# Side-chain changes in a minibinder against a LysR family regulator

The target is a LysR family transcriptional regulator from Leekyejoonella antrihumi, or possibly one domain of it. The site spans helices and adjoining loops rich in arginine and serine.

Target sequence: MRVRARKTVLPGALRRRPRYPVSRVICPGHLYRWDRMITNLAPLRSFLAVVRHGGMSRAARRLSYSRSTVSLHVRQLEKQLQVRLINRSNTDELLTREGAALVPEVERSQEAIGNLEDKAAELAAENAAAEARESEDAASDDRDQDDTDPEVVA

Starting minibinder, 89 residues: SIDEMVETLMKYVEEIIENPENKDQDLDFLIDELIELLMELEDEEERAEFVSELIEEVKEKYKDDELVEEVIEIIIDVYENIQESDFFN

Backbone model:
């Protein structure tokens, strides 16, 4: 008999679909991308500040960055997205066409990140409150120790 | 070449010196061009040579101008940020 359970063993297991994330489960028709182009959020903030305040120097003052930091952040974002965002020639328009089209998407992304951070802060506060209750309950259990004075100063 | 790069940037520096009312915008132009040229120099030693020559040329040509120190500080700041950046990693 050529087949033994111990041998054929793993082909099916190795072919299991990944459990998470799975595009058909979470977002039908779309593949989840793990290789997103943006890896740092500071460039997005710098870009929005440049747009809002009308230039690199003004953005730098608002963000407490150096002028070159803001300029490099914008270039990093342009390299990651493979588009130009800011006009660097002698023109009256600060934004390229692509830059102008992307402003709303960058704004939405910053709002989404803020919502994530706000929710995490809520959950952290709930955990701290629960831990405080556990400490209070543990202190109550210690009150039955009477062999040593707890040195409680009334 | 480094000499040509320095000549290119000196045109931006001249614009800043001669038209200080537009300083913020012209400094942004200088910074952007300086970054562009430094990114073309993949060798760290060449970037350091370029920046050193640029600073010397600015000091020599505009020795007594009140904006010289600010321009030089910006040039140094750009160089240091590029050396710390991911552009060459």
């Amino acid at each position: 008999m050529r087949v033994r359970a111990r041998k054929t063993v793993l082909p099916g297991a190795l072919r299991r679909r990944p459990r998470y994330p799975v595009s058909r489960v979470i977002c039908p028709g779309h593949l989840y991308r793990w290789d997103r182009m943006i890896t740092n959020l500071a460039p997005l903030r710098s870009f929005l500040a440049v747009v809002r305040h009308g230039g690199m120097s003004r953005a730098a003052r608002r963000l407490s960055y150096s002028r070159s930091t803001v300029s490099l952040h914008v270039r990093q974002l342009e390299k990651q997205l493979q588009v130009r965002l800011i006009n660097r020639s002698n023109t009256d328009e600060l934004l390229t066409r692509e830059g102008a089209a992307l402003v709303p998407e960058v704004e939405r992304s910053q709002e989404a990140i803020g919502n994530l951070e706000d929710k995490a802060a809520e959950l952290a506060a709930e955990n701290a409150a629960a831990e405080a209750r556990e400490s209070e309950d543990a202190a109550s259990d210690d009150r039955d120790q009477d062999d040593t004075d707890p040195e409680v100063v009334a | 070449s480094i000499d040509e790069m320095v000549e290119t940037l000196m045109k931006y520096v001249e614009e800043i010196i001669e038209n200080p009312e537009n300083k913020d915008q012209d400094l942004d132009f200088l910074i952007d061009e300086l970054i562009e040229l430094l990114m073309e120099l993949e060798d760290e030693e060449e970037r350091a040579e370029f920046v050193s020559e640029l600073i010397e040329e600015v000091k020599e040509k505009y020795k007594d101008d009140e904006l010289v120190e600010e321009v030089i500080e910006i040039i140094i700041d750009v160089y240091e940020n590029i050396q710390e950046s991911d552009f060459f990693n």

Every structure and outcome here reflects a computer's prediction of the interface, not a laboratory measurement. Each trial alters the incumbent, the best design so far, and is compared with it.

## Trial 1

Q: The starting design has no reliable placement on the target, so binder residues F29 and E36, in helix 2, have no assignable contacts. True or false: with F29K/E36K, predicted binding weakens.

A: False; it is predicted to be about the same, and the starting design stays. With both lysines, the binder still lacks a reliable placement, leaving no contacts to interpret.

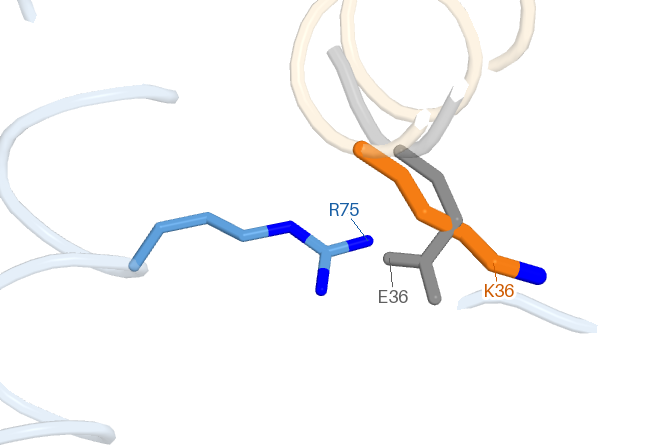
Binder change E36K beside target R75, with the old side chain gray, the new one orange and target residues blue. These views use one predicted model apiece and draw its polar contacts as dashes; the text follows the consensus of the predictions, so the two can differ.

## Trial 2

Q: Binder D32, in helix 2, likewise has no assignable partner. What would you expect from D32E?

A: Expect far stronger predicted binding; this becomes the incumbent. E32 hydrogen-bonds to target S71, makes a backbone hydrogen bond with R75, forms salt bridges with R75 and R88, and rests against R88. The extra methylene probably lets the same negative charge reach these partners.

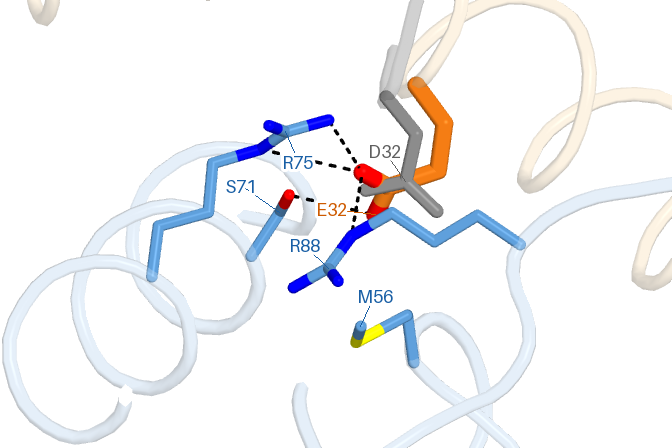
Binder change D32E with target M56, S71, R75 and R88.

## Trial 3

Q: Binder D24, in helix 2, pairs with target R61 and R67 and meets S57 through packing and a backbone hydrogen bond. Binder D77, in helix 4, hydrogen-bonds to target S66 and S68. How would you describe the impact of D24S/D77E?

A: Negative, by prediction, so the incumbent stays. S24 has no lasting contact, and E77 bonds only to target S68. Binder D28, I31 and V78 also lose contacts. Removing a charge beside two arginines plausibly hurts, but neither change is isolated.

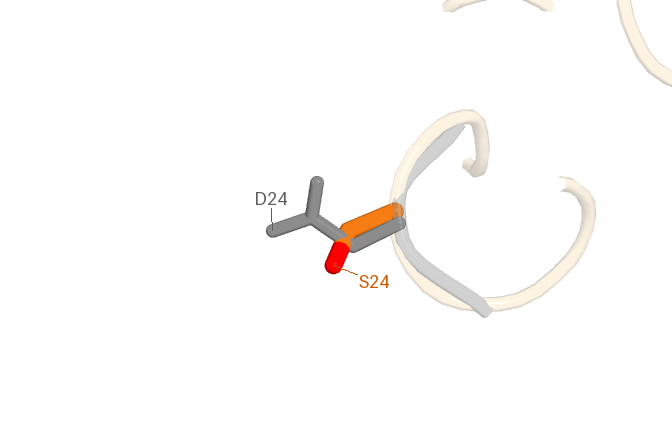
Binder change D24S, with no target residue near enough to draw.

## Trial 4

Q: Binder N81, in helix 4, hydrogen-bonds to target S66, S68 and T69. Is N81E harmful or helpful?

A: Very harmful in the prediction, and it is dropped. The binder can no longer be placed with confidence. A longer, charged side chain may fit poorly among these hydroxyl groups.

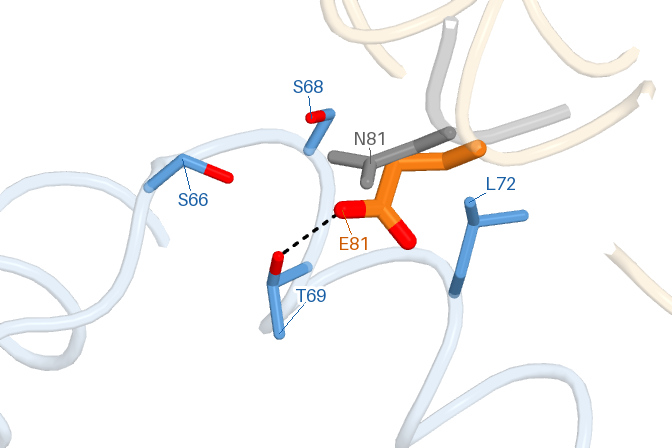
Binder change N81E with target S66, S68, T69 and L72.

## Trial 5

Q: In helix 2, binder I31 lies against target R67 and S68, while binder E36 forms a salt bridge with target R75. True or false: with I31V/E36D, predicted binding falls below the incumbent's.

A: False; predicted binding improves, and both changes carry forward. V31 and D36 keep the same partners, while binder L27 gains packing against target R67, and binder D28 against target S57. Shorter side chains may let helix 2 settle closer, though neither change can take sole credit.

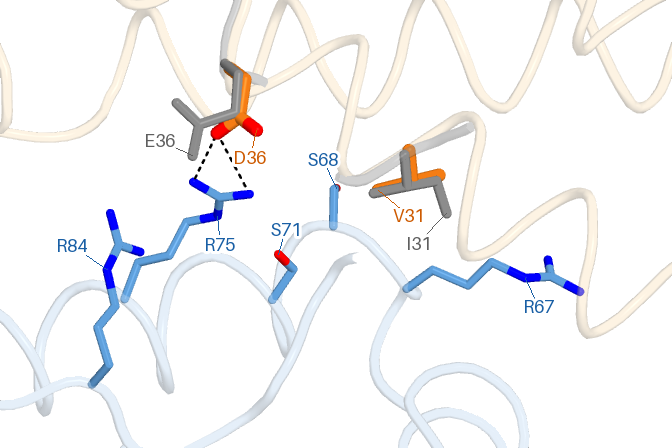
Binder changes I31V/E36D with target R67, S68, S71, R75 and R84.

## Trial 6

Q: Binder N81 still bonds to target S66, S68 and T69. What would you expect from N81D?

A: Expect weaker modelled binding; N81 stays. D81 bonds to target S66 and S68 and presses against S68, but misses T69. The binder shifts, its D77 loses both serine bonds, and its I82 leaves target L72. The neighbouring acids D77 and D81 may repel each other or compete for the serines.

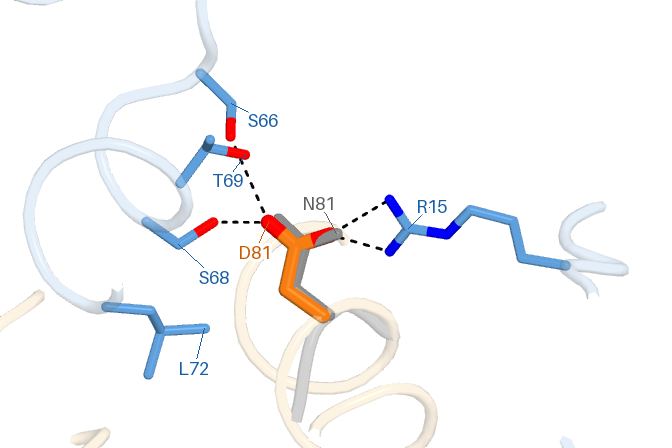
Binder change N81D with target R15, S66, S68, T69 and L72.

## Trial 7

Q: In helix 4, binder D77 bonds to target S66 and S68, and binder V78 sits against that same S68. How would you describe the impact of D77Q/V78Y?

A: Strongly negative, as computed, so both are discarded. No dependable binding arrangement remains. Tyrosine may be too bulky here, although the altered hydrogen bonding at position 77 could also matter.

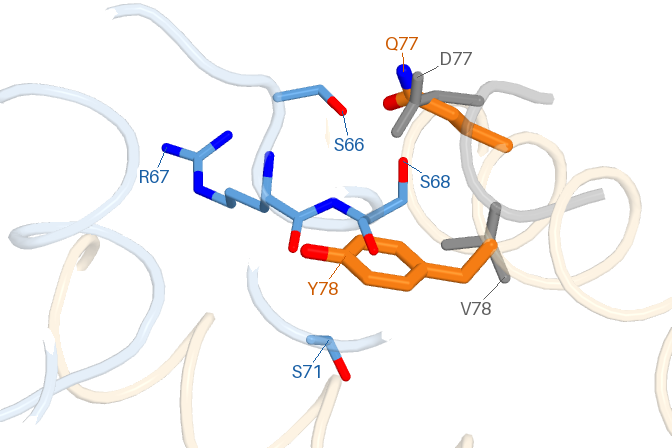
Binder changes D77Q/V78Y with target S66, R67, S68 and S71.

## Trial 8

Q: Binder D36 pairs with target R75, and binder N81 bonds to target S66, S68 and T69. Is D36E/N81D harmful or helpful?

A: Harmful, the prediction suggests; the incumbent stands. E36 keeps the salt bridge and adds packing. D81 keeps the asparagine's partners, adding packing against target S68 and a bond to the T69 backbone. Yet binder D77 again loses its serine bonds, and binder I82 leaves target L72. This echoes N81D alone, making it the likelier cause.

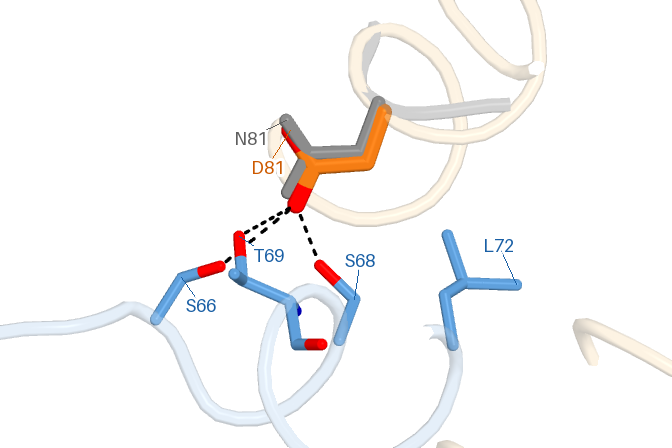
Binder change N81D with target S66, S68, T69 and L72.

## Trial 9

Q: Binder D77 and N81 share target S66 and S68, with N81 also reaching T69. True or false: with D77N/N81D, the binder is predicted to bind less well.

A: True, and the swap is dropped. D81 bonds to the same target residues, but N77 only grazes S68. The binder shifts, and its D28 loses packing against target M56. Net charge is unchanged, so the acid's position seems to matter, and repulsion between neighbours cannot explain this result.

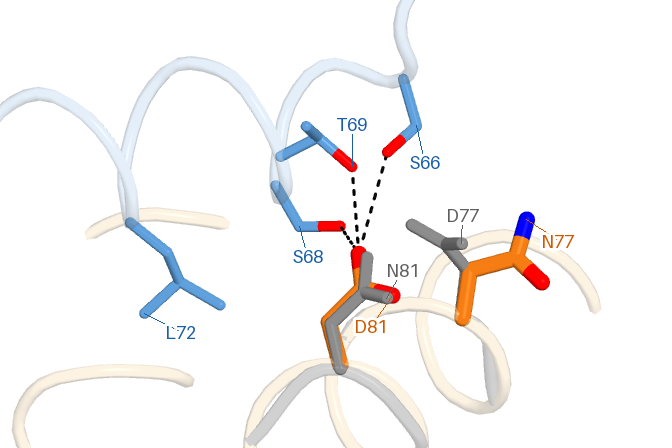
Binder changes D77N/N81D with target S66, S68, T69 and L72.

## Trial 10

Q: Binder I35, in helix 2, touches target L72 and R75. Binder F87, in a loop, covers those two plus Q76 and K79. What would you expect from I35V/F87W?

A: Expect weaker predicted binding; neither is kept. V35 retains only target R75, and W87 only R75 and K79, although binder M39 now touches R75. Both changed residues lose target L72, so poorer hydrophobic packing is a plausible cause.

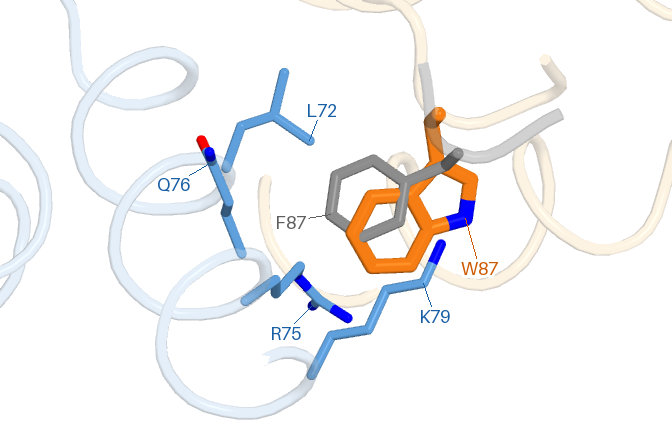
Binder change F87W with target L72, R75, Q76 and K79.

## Trial 11

Q: In helix 4, binder I74 just brushes target R67, and binder V78 rests on target S68. How would you describe the impact of I74D/V78T?

A: Positive, by prediction, giving a new incumbent. D74 lies against target R67 and forms a salt bridge with it, and binder E70 gains one too. T78 keeps the S68 contact, while binder I82 leaves target L72. Charge pairing probably helps, but the threonine's share is unknown.

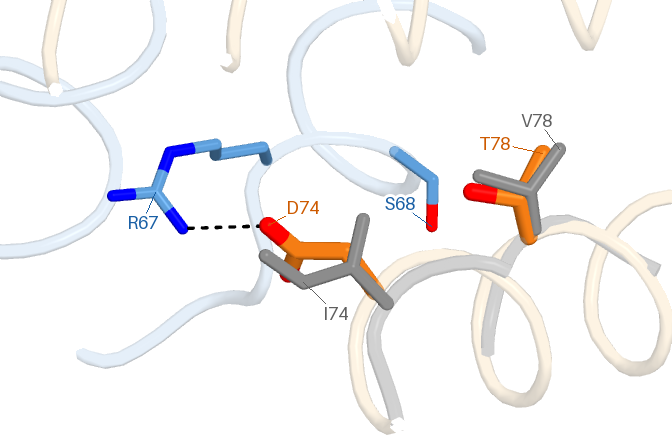
Binder changes I74D/V78T with target R67 and S68.

## Trial 12

Q: Binder K61, in helix 3, has no persistent target contact, and binder N81 now bonds to target S68 and T69. Is K61E/N81D harmful or helpful?

A: Neither, apparently: predicted binding is similar, and the incumbent stays. E61 finds no steady partner. D81 bonds to target S66, S68 and T69, and binder I82 regains target L72. Binder D77 loses its serine bonds, though it touches S66, and binder D28 loses packing against target S57. Gains may offset losses in this background, or the added charge from K61E may compensate.

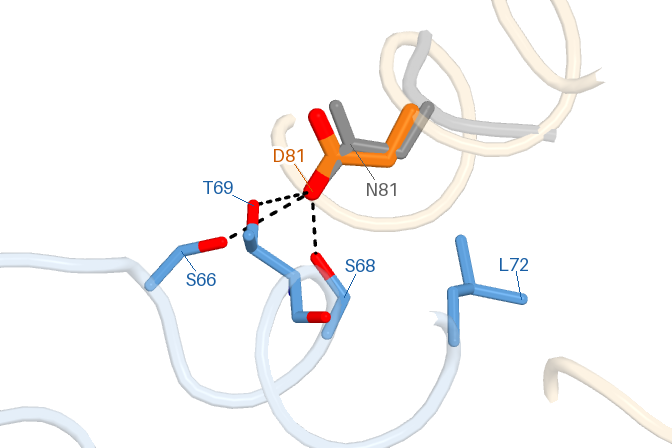
Binder change N81D with target S66, S68, T69 and L72.

## Trial 13

Q: Binder D74 lies against target R67 in a salt bridge. True or false: with D74K, predicted binding no longer matches the incumbent's.

A: True; it is predicted to be far weaker, so D74 stays. The binder's placement becomes uncertain. Lysine removes the salt bridge and probably repels the arginine.

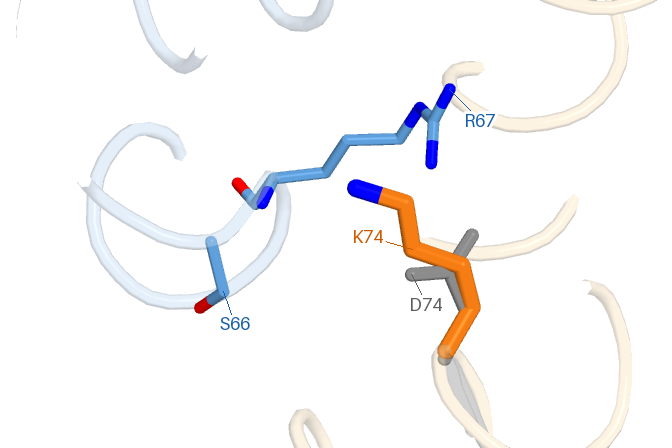
Binder change D74K, overlaid on the earlier pose, with target S66 and R67.

## Trial 14

Q: Binder E14, in helix 1, and S85, in a loop, make no consistent target contact. What would you expect from E14K/S85F?

A: Expect roughly unchanged modelled binding; the incumbent remains. K14 stays unengaged, while F85 settles against target L72, H73 and Q76. Binder I82 regains target L72, and binder D86 adds a backbone hydrogen bond with target K79, but binder D77 loses its serine bonds. These effects may cancel.

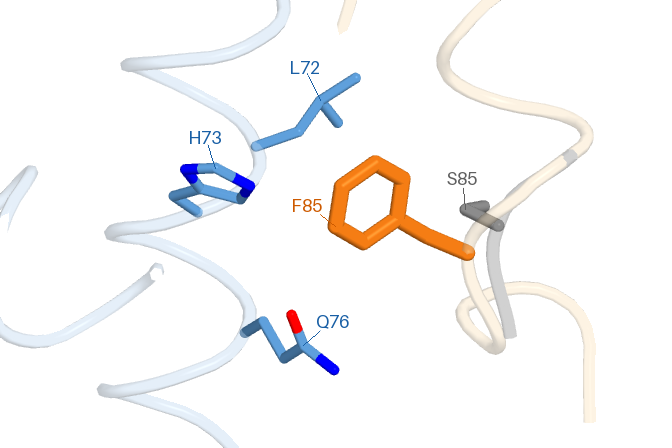
Binder change S85F with target L72, H73 and Q76.

## Trial 15

Q: Binder Q25, in helix 2, skims target N90, while binder E53, in helix 3, has no stable target partner. How would you describe the impact of Q25K/E53K?

A: Negligible, as computed, and neither is kept. K25 touches target T91, K53 remains unengaged, and binder F87 loses target Q76. Both changed positions seem peripheral.

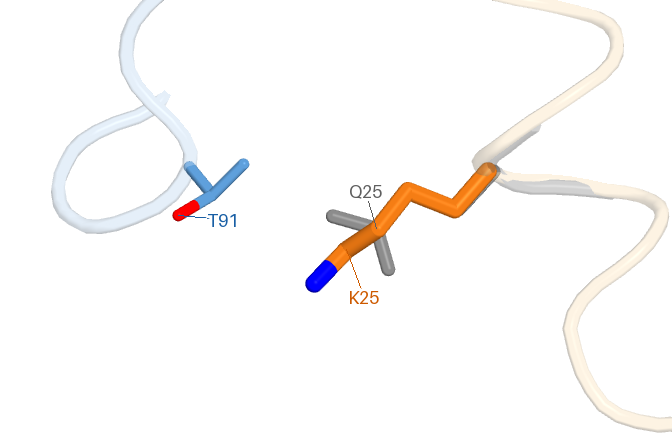
Binder change Q25K with target T91.

## Trial 16

Q: Binder L37, in helix 2, has no sustained contact with the target. Is L37F harmful or helpful?

A: Neither, in the prediction, so L37 stays. F37 has no sustained contact either, which probably explains the similar result.

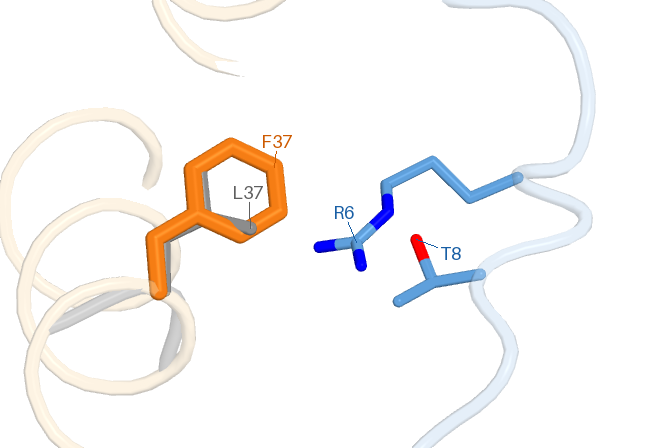
Binder change L37F with target R6 and T8.

## The best design

The best design comes from trial 11 and carries I31V/D32E/E36D/I74D/V78T. It is predicted to bind far better than the start, with a confidently modelled interface.

Final sequence: SIDEMVETLMKYVEEIIENPENKDQDLDFLVEELIDLLMELEDEEERAEFVSELIEEVKEKYKDDELVEEVIEDIIDTYENIQESDFFN

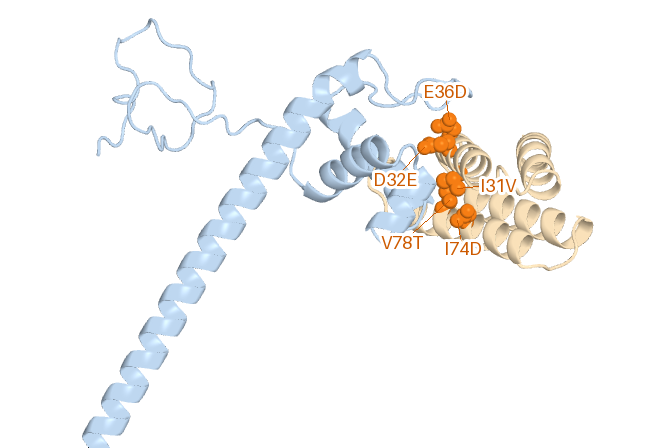
The final complex, with the target pale blue, the binder pale orange and side chains that differ from the start as orange spheres.

## What this target wants

The predictions favor acids placed to meet the target's arginines. Binder E32 and D36 engage target R75, with E32 also reaching R88. Binder D24, D28, E70 and D74 surround target R67, with D24 also reaching R61. Length matters too: glutamate at binder position 32 fares far better than aspartate.

At the target's S66, S68 and T69, the predictions favor compact polar side chains: binder D77, T78 and N81. Nonpolar packing comes from binder L27 and V31 against target R67, and from binder I35 and F87 against target L72 and R75.

The predictions argue against lysine at binder position 74 and glutamate at 81, where aspartate never brings an improvement either. They also disfavor D24S/D77E, D77Q/V78Y and I35V/F87W, each judged only as a pair.